The target is a TetR C-terminal domain-containing protein from Actinomycetes, related to the tetracycline repressor. Its binding site combines a helical surface with a nearby loop.

Target sequence: MPSVQHYGQEYIDGSRARITARVASYRRLAATAAELGGEAKIAFQTSLLAFEPVFFNDLLLALELHFAHRAPGPRDAYGDPLEEVRLLSEALLTGDGTLRADPGPDRQSSVLGLAAGDRVRLREADFVRLAAAFFTEAERRLR

The binder is a 112-residue nanobody that starts as: EVQLVESGGGLVQAGGSLRLSCVASGIASIDDVFAWYRQPPGNERDWVATIHDDDTLYADSVKGRFTVSRDNAKNTLYLQMNSLEPEDTATYYCWDFNRKIWGQGTLVTVSS

Modelled complex:
């Protein structure tokens, strides 16, 4: 399958808008849960606790899908958010959700600081940081 | 056919510590959500803490004093209770949120 070397700015903007809208939808649910009281609040917040990594892991896969055919990054691309998203997505799709390769030489060289052997369980803050870094790099390298 | 068995309750002086265990027998699940509740004498059952994987929520009344954890290899849920107060006196129950199953409870009495 030939790789895609460039994406138009309109495509990148549209992809960002779709991802951002999904984060906003999650945030509305969490804000609504915080306004509940009593047993309803506990039940709903418990459900959100379990739902968050499912939602954001799947949103990561959606992000990867938008740019699935992009050209491979440089070999040993430390701190490369395009490669980081690909490695995390491969862990989710082909494995048990466990990262098989380090995204960089130490935890500080990647956006999320995950290492080989770590489970991929994205919280909202993790996803937002990684997606922001991803789109910055996509505009720099894939446009 | 999941059963929950709490243990570790007892009598402890105010300011003391106690660790409760909840062993889940039967089906293991990676997505299990567990909670601790407590029922003070003559009162309704109150939520204490929730755990899913490594993520936790705590009631305001126990934050900073109680810690919930789990050992997936042993199918065991723990509640570490520090700085105990007489108001913590209750029967403590573990709860399987997904299956809606209660344990039988373990009594904690905190004396002055």
């Amino acid at each position: 399958m030939p790789s895609v070397q460039h994406y138009g700015q309109e495509y990148i903007d549209g992809s960002r808008a779709r991802i951002t809208a999904r984060v906003a939808s999650y945030r509305r649910l969490a804000a609504t849960a915080a306004e509940l009281g009593g047993e309803a609040k506990i039940a709903f917040q418990t459900s959100l606790l379990a739902f968050e990594p499912v939602f954001f892991n799947d949103l990561l896969l959606a992000l990867e899908l938008h740019f699935a055919h992009r050209a491979p990054g440089p070999r040993d691309a430390y701190g490369d958010p395009l490669e980081e998203v690909r490695l995390l997505s491969e862990a989710l799709l082909t494995g048990d959700g466990t990262l098989r390769a380090d995204p960089g030489p130490d935890r500080q060289s990647s956006v999320l600081g995950l290492a080989a052997g770590d489970r991929v369980r994205l919280r909202e803050a993790d996803f937002v940081r990684l997606a922001a870094a991803f789109f910055t790099e996509a505009e720099r390298r894939l446009r | 056919e999941v059963q929950l068995v709490e243990s570790g309750g007892g009598l402890v002086q105010a300011g003391g510590s106690l660790r409760l265990s909840c062993v889940a027998s039967g089906i293991a699940s990676i997505d299990d959500v567990f909670a601790w509740y407590r029922q003070p004498p003559g009162n309704e059952r109150d939520w204490v803490a929730t755990i899913h994987d490594d993520d936790t929520l705590y009631a305001d009344s126990v934050k900073g004093r109680f810690t919930v954890s789990r050992d997936n290899a042993k199918n065991t849920l723990y509640l570490q209770m520090n700085s105990l107060e007489p108001e913590d006196t209750a029967t403590y129950y573990c709860w399987d949120f997904n299956r809606k199953i209660w344990g039988q409870g373990t009594l904690v009495t905190v004396s002055s």

All structures and binding outcomes here are inferred by computation, not observed in experiments. Numbering runs sequentially along each chain rather than following an antibody scheme.

The target's helical surface spans Ile42 to Pro53, and its loop carries Arg119, Arg121 and Arg123. The starting binder meets them mainly through CDR2, the second of its three variable loops, along with framework Trp47 and CDR3 Phe97. Each trial makes swaps in the parent, the best binder so far.

## Trial 1: T50V/L57Q

Problem: Is T50V/L57Q likely to make the binder stickier toward the target?

Solution: No, likely far less sticky. In the parent's CDR2, Thr50 rests against target Thr46, and Leu57 against target Gln45 and Leu49. The variant has no reliable bound position. Valine removes a hydroxyl and glutamine brings a polar group to a greasy contact, so either could be responsible.

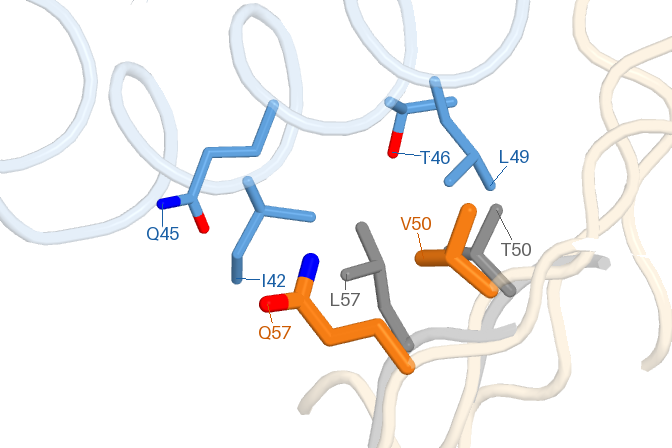
T50V/L57Q overlaid on the parent's pose near target Ile42, Gln45, Thr46 and Leu49, with old side chains gray, new ones orange and target residues blue. Dashes in these pictures mark polar contacts in a single prediction; some don't hold up in repeat predictions, and the text doesn't count them.

## Trial 2: D55I/F97L

Problem: True or false: D55I/F97L is predicted to outperform the parent in binding.

Solution: False, it is predicted to underperform badly. Binder Asp55 lies against target Leu49 and forms salt bridges with target Arg121 and Arg123, while binder Phe97 covers target Ala43 and Thr46. The swaps add a branched hydrocarbon to CDR2 and take a ring from CDR3, but without a dependable model of the complex, the cause stays open.

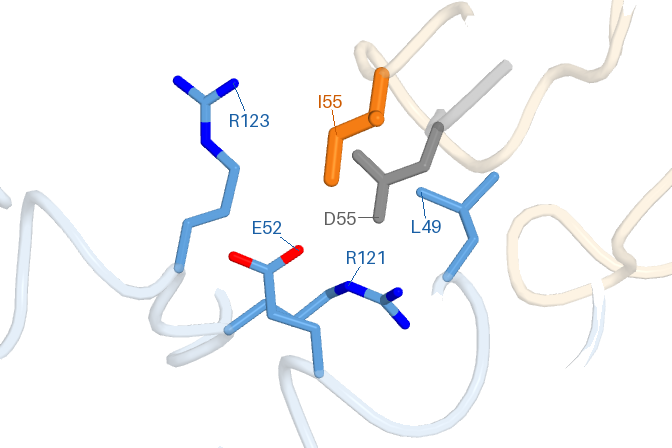
D55I beside target Leu49, Glu52, Arg121 and Arg123.

## Trial 3: D53I/L57R

Problem: Might you tell me whether D53I/L57R is expected to weaken binding?

Solution: Yes, much weaker binding is expected. The parent's Asp53, in CDR2, pairs with target Arg119 and Arg121. Isoleucine cannot form those salt bridges, and arginine at binder position 57 puts positive charge where leucine meets target Leu49. Both are plausible liabilities, though the variant cannot be placed with confidence.

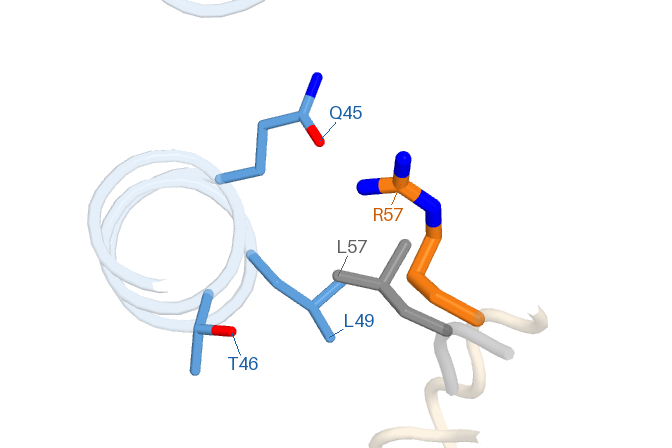
L57R beside target Gln45, Thr46 and Leu49.

## Trial 4: H52Y/D55T/K100D

Problem: Is H52Y/D55T/K100D worth synthesizing if my goal is tighter binding?

Solution: No, its predicted binding is far worse. Binder His52, in CDR2, sits against target Leu49 and Ala50, where tyrosine may be too long. The other swaps alter binder Asp55, beside the target arginines, and CDR3 Lys100, which has no lasting target contact. No clear binding arrangement emerges to separate their effects.

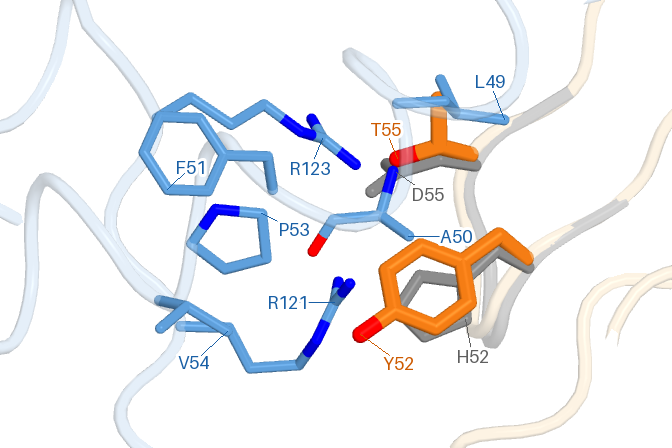
H52Y/D55T overlaid on the parent's pose near target Leu49, Ala50, Pro53, Arg121 and Arg123.

## Trial 5: H52W/L57T

Problem: Is H52W/L57T likely to make the binder stickier?

Solution: No, likely much less sticky. The parent's His52 and Leu57 both press on target Leu49, whereas the variant finds no convincing fit. A bulkier ring at one position and a shorter, more polar side chain at the other may disrupt that shared packing.

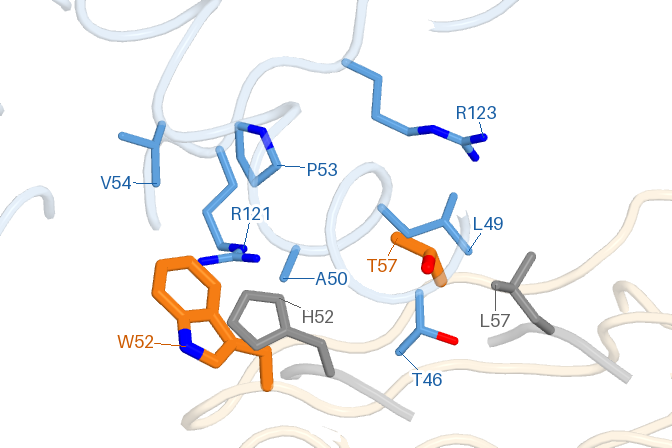
H52W/L57T near target Thr46, Leu49, Ala50 and Pro53.

## Trial 6: D53E/T56A

Problem: True or false: D53E/T56A would be expected to bind better than the parent.

Solution: True, it is expected to bind better, and it becomes the parent. Binder Glu53 keeps the salt bridges that aspartate makes with target Arg119 and Arg121. Binder Ala56, like the threonine it replaces in CDR2, only grazes target Leu49. These unchanged contacts do not explain the gain, and neither swap can claim it alone.

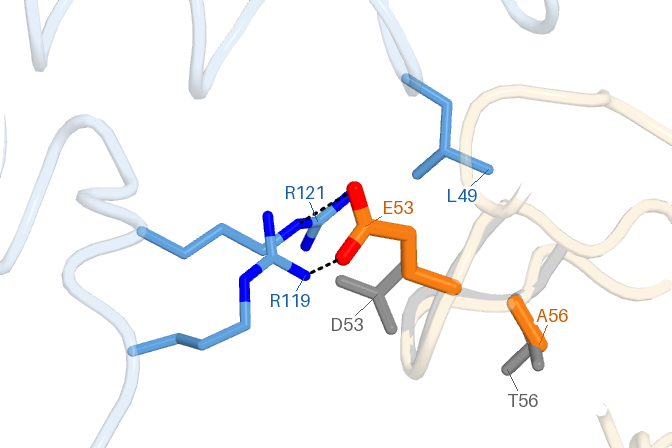
D53E/T56A near target Leu49, Arg119 and Arg121.

## Trial 7: T50Y/A56F/L57Y

Problem: I wonder, does T50Y/A56F/L57Y weaken predicted binding?

Solution: Yes, predicted binding is far weaker. In this parent, Thr50 both touches and hydrogen-bonds to target Thr46, while Ala56 and Leu57 lie by target Leu49. Three aromatic rings may crowd CDR2 against the helix, although there is no trustworthy bound structure to confirm it.

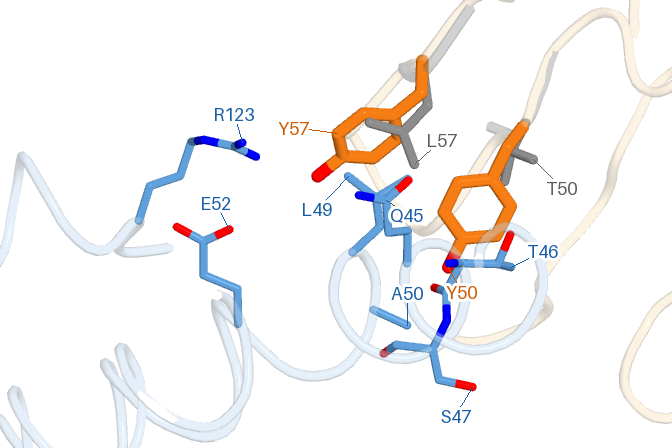
T50Y/L57Y overlaid on the parent's pose near target Gln45, Thr46, Leu49 and Ala50.

## Trial 8: E53D/F97W

Problem: For tighter binding, is E53D/F97W worth making?

Solution: Probably not; computed binding looks about the same, so the parent stays. Binder Asp53 retains the salt bridges to target Arg119 and Arg121. Binder Trp97 keeps phenylalanine's contact with target Thr46 but not with Ala43, and the backbone of binder His52 gains a hydrogen bond to target Arg121. Trading acid for acid and ring for ring may change little, or the effects may cancel.

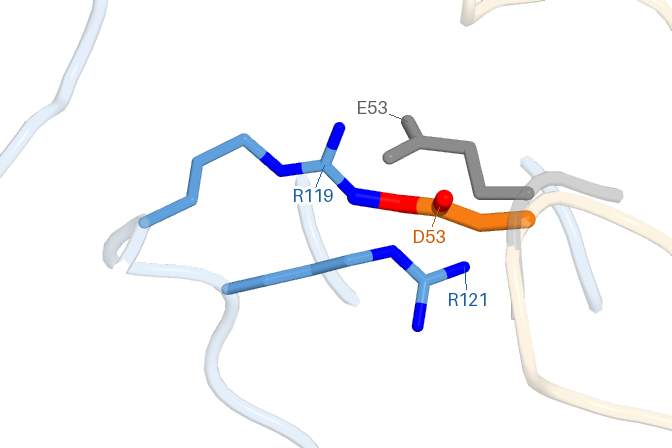
E53D beside target Arg119 and Arg121.

## Trial 9: E53D/D55G/F97W

Problem: Is E53D/D55G/F97W likely to give a stickier binder?

Solution: Yes, likely stickier, and all three swaps carry forward. Only D55G separates this variant from trial 8, so glycine accounts for the gain in this setting. Binder Gly55 gives up aspartate's salt bridges and merely brushes target Leu49 and Arg123. Binder Asp53 now pairs only with target Arg121, and binder Trp97 rests on target Thr46.

Elsewhere, binder Asp31 gains a salt bridge to target Arg121 and binder His52 gains hydrogen bonds to target Arg123, while binder Thr50 loses its hydrogen bond to target Thr46. Small, flexible glycine may let CDR2 settle differently against the arginines.

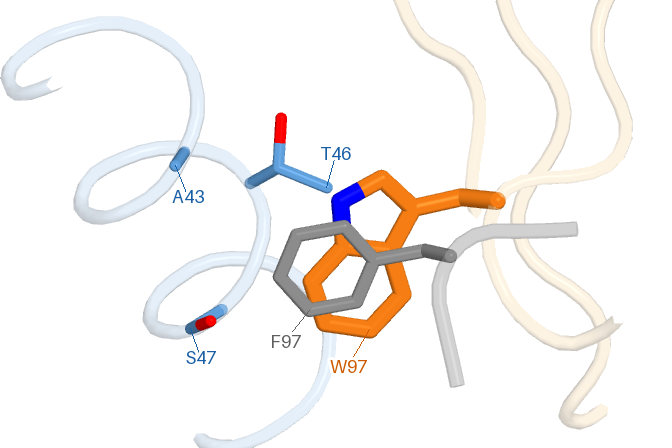
F97W beside target Ala43, Thr46 and Ser47.

## Trial 10: A28V/N98T

Problem: True or false: A28V/N98T would beat the parent in modelled binding.

Solution: False, the two are modelled as roughly tied, and the parent stays. Binder positions 28, in CDR1, and 98, in CDR3, make no persistent target contact before or after, which probably explains the indifference.

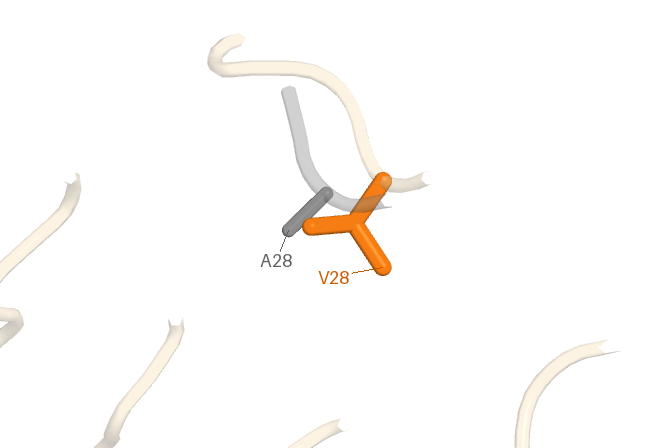
A28V, with no target residue near enough to draw.

## Trial 11: A56V/L57T

Problem: Could you tell me whether A56V/L57T is predicted to make a weaker binder?

Solution: Yes, a much weaker one is predicted. The parent's Ala56 only skims target Leu49, but its Leu57 lies against both Gln45 and Leu49 of the target. Threonine may be too short and polar for that job, though valine could also disturb CDR2. The variant's placement is too uncertain to decide.

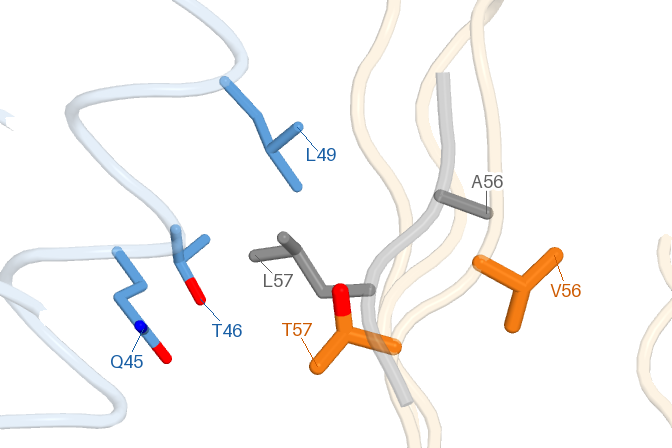
A56V/L57T near target Gln45, Thr46 and Leu49.

## Trial 12: D31W/H52Q/D54W

Problem: Should I synthesize D31W/H52Q/D54W if I want tighter binding?

Solution: No, it is expected to bind far worse. The parent's Asp31 and Asp54 form salt bridges with target Arg121 and Arg123, respectively. In their place, Trp31 meets target Val54, while Trp54 lies against target Ala50, Pro53 and Arg121 and hydrogen-bonds to the backbone of target Leu49.

Binder Gln52 still touches target Leu49 and Ala50, but trades histidine's hydrogen bonds to the arginines for one to the Ala50 backbone. The added packing apparently cannot make up for the lost polar contacts with the target loop.

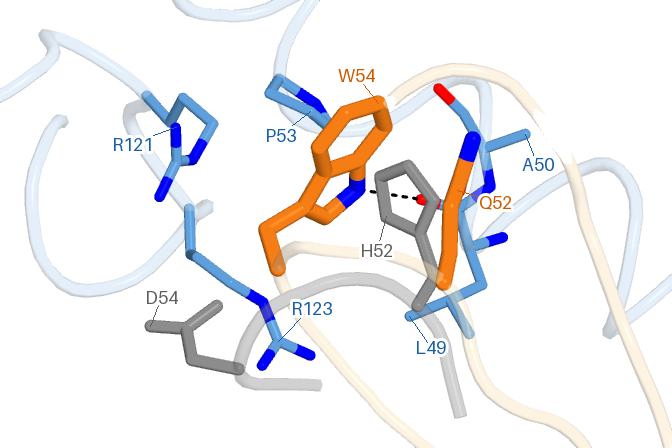
H52Q/D54W near target Leu49, Ala50, Pro53, Arg121 and Arg123.

## Trial 13: T50L/L57V

Problem: Is the binder likely to be stickier with T50L/L57V?

Solution: No, likely far less sticky. Leucine adds bulk and removes a hydroxyl where binder Thr50 meets target Thr46, while valine shortens the reach toward target Gln45 and Leu49. No reliable complex emerges. Both replacements are hydrophobic, suggesting that greasiness alone does not satisfy this helix.

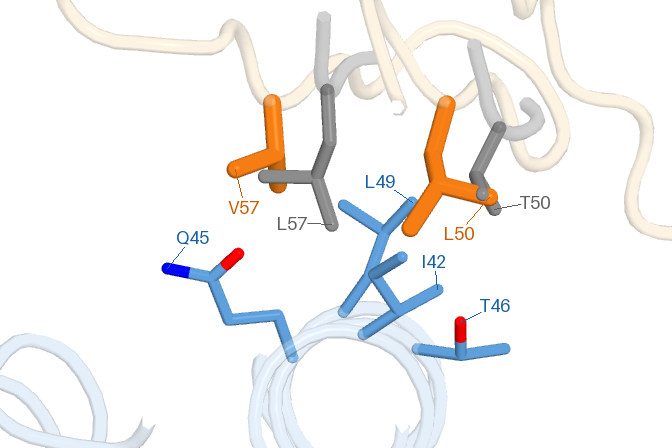
T50L/L57V near target Ile42, Gln45, Thr46 and Leu49.

## Trial 14: A28V/I30D

Problem: True or false: A28V/I30D is predicted to bind more tightly than the parent.

Solution: True, tighter binding is predicted, and this becomes the parent. In CDR1, Ile30 scarcely reaches target Arg119 and Arg121, whereas Asp30 forms salt bridges with both. Binder His52 loses a hydrogen bond to target Arg121. Binder Val28 still has no stable contact and also appears in the tie of trial 10, so the new negative charge is the likelier cause, although I30D is not tested alone.

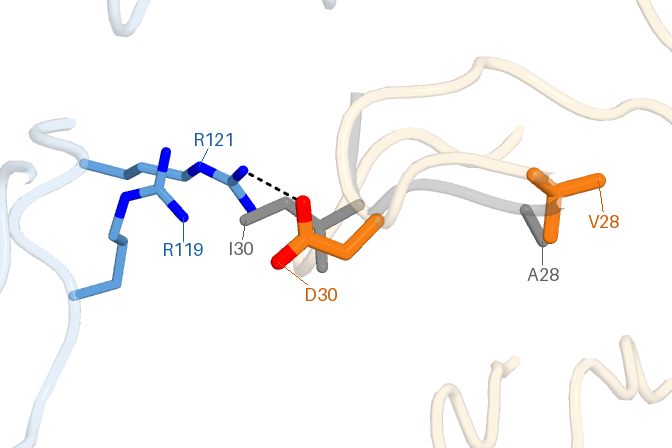
A28V/I30D with target Arg119 and Arg121.

## Trial 15: H52I/G55I/W97I

Problem: I was wondering, is H52I/G55I/W97I expected to bind more weakly?

Solution: Yes, far weaker binding is expected. The parent's His52 nestles against target Leu49, Ala50 and Pro53 and hydrogen-bonds to target Arg123. The isoleucines remove that polar ring, the flexibility of binder Gly55 and the broad face that binder Trp97 offers target Thr46. Any of these losses could explain why the variant has no well-defined bound position.

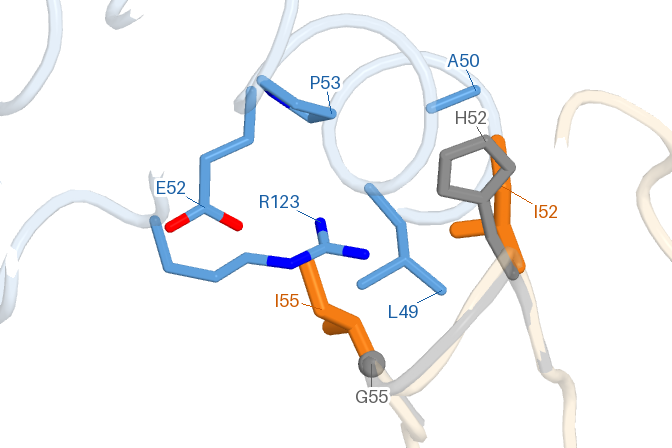
H52I/G55I overlaid on the parent's pose near target Leu49, Ala50, Glu52, Pro53 and Arg123.

## Trial 16: D30I/W97F

Problem: Is D30I/W97F worth synthesizing for tighter binding?

Solution: No, it is predicted to bind worse, so the parent stays. Binder Ile30 loses the salt bridges to target Arg119 and Arg121 and only grazes the former, while binder Phe97 keeps the contact with target Thr46. This points to the lost charge, though the ring change may contribute.

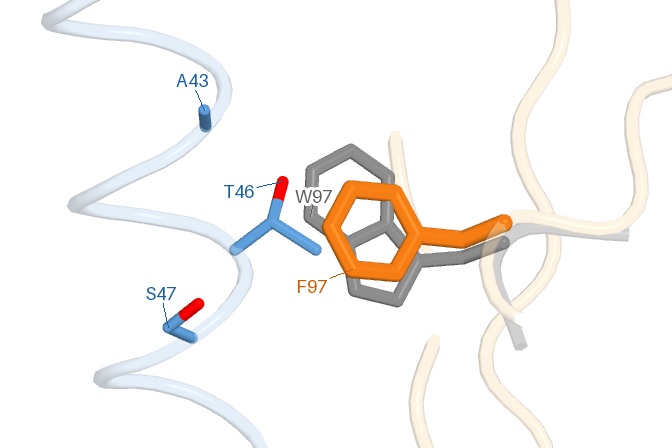
W97F beside target Ala43, Thr46 and Ser47.

## What this target wants

The best design comes from trial 14 and carries A28V/I30D/D55G/T56A/F97W relative to the start. It is predicted to bind far better than the starting nanobody, with moderate confidence in the modelled interface.

Final sequence: EVQLVESGGGLVQAGGSLRLSCVASGIVSDDDVFAWYRQPPGNERDWVATIHDDGALYADSVKGRFTVSRDNAKNTLYLQMNSLEPEDTATYYCWDWNRKIWGQGTLVTVSS

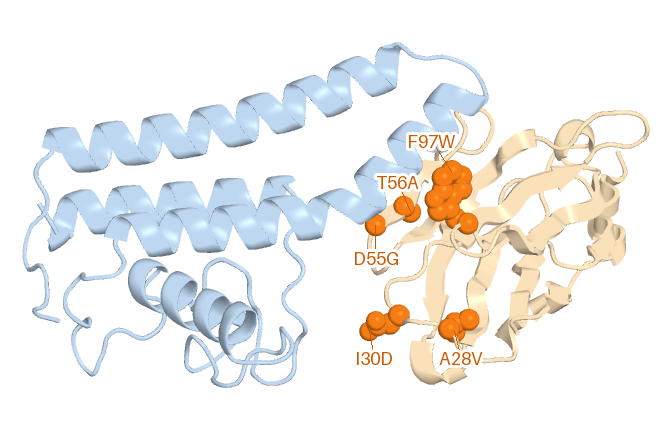
The whole final complex, with the target pale blue, the binder pale orange and side chains that differ from the start as orange spheres.

At the target's arginine loop, the predictions favor well-placed acids: binder Asp30 facing Arg119 and Arg121, binder Asp31 and Asp53 facing Arg121, and binder Asp54 facing Arg123. Glutamate also appears acceptable at position 53. An acid is not always best, since binder position 55 does better with glycine.

Along the target helix, the favored design keeps the binder's aromatic Trp47 on Ile42, its small Thr50 and an aromatic residue 97 on Thr46, and its hydrophobic Leu57 on Gln45 and Leu49. Binder His52 links the two regions, packing against the helix while hydrogen-bonding to the loop.

The predictions argue against trading the binder's remaining interface acids for hydrophobic groups, crowding CDR2 with large rings, or replacing its Thr50, His52 or Leu57. Every variant that alters one of those three fares far worse, though always alongside other swaps, so the importance of each remains an inference.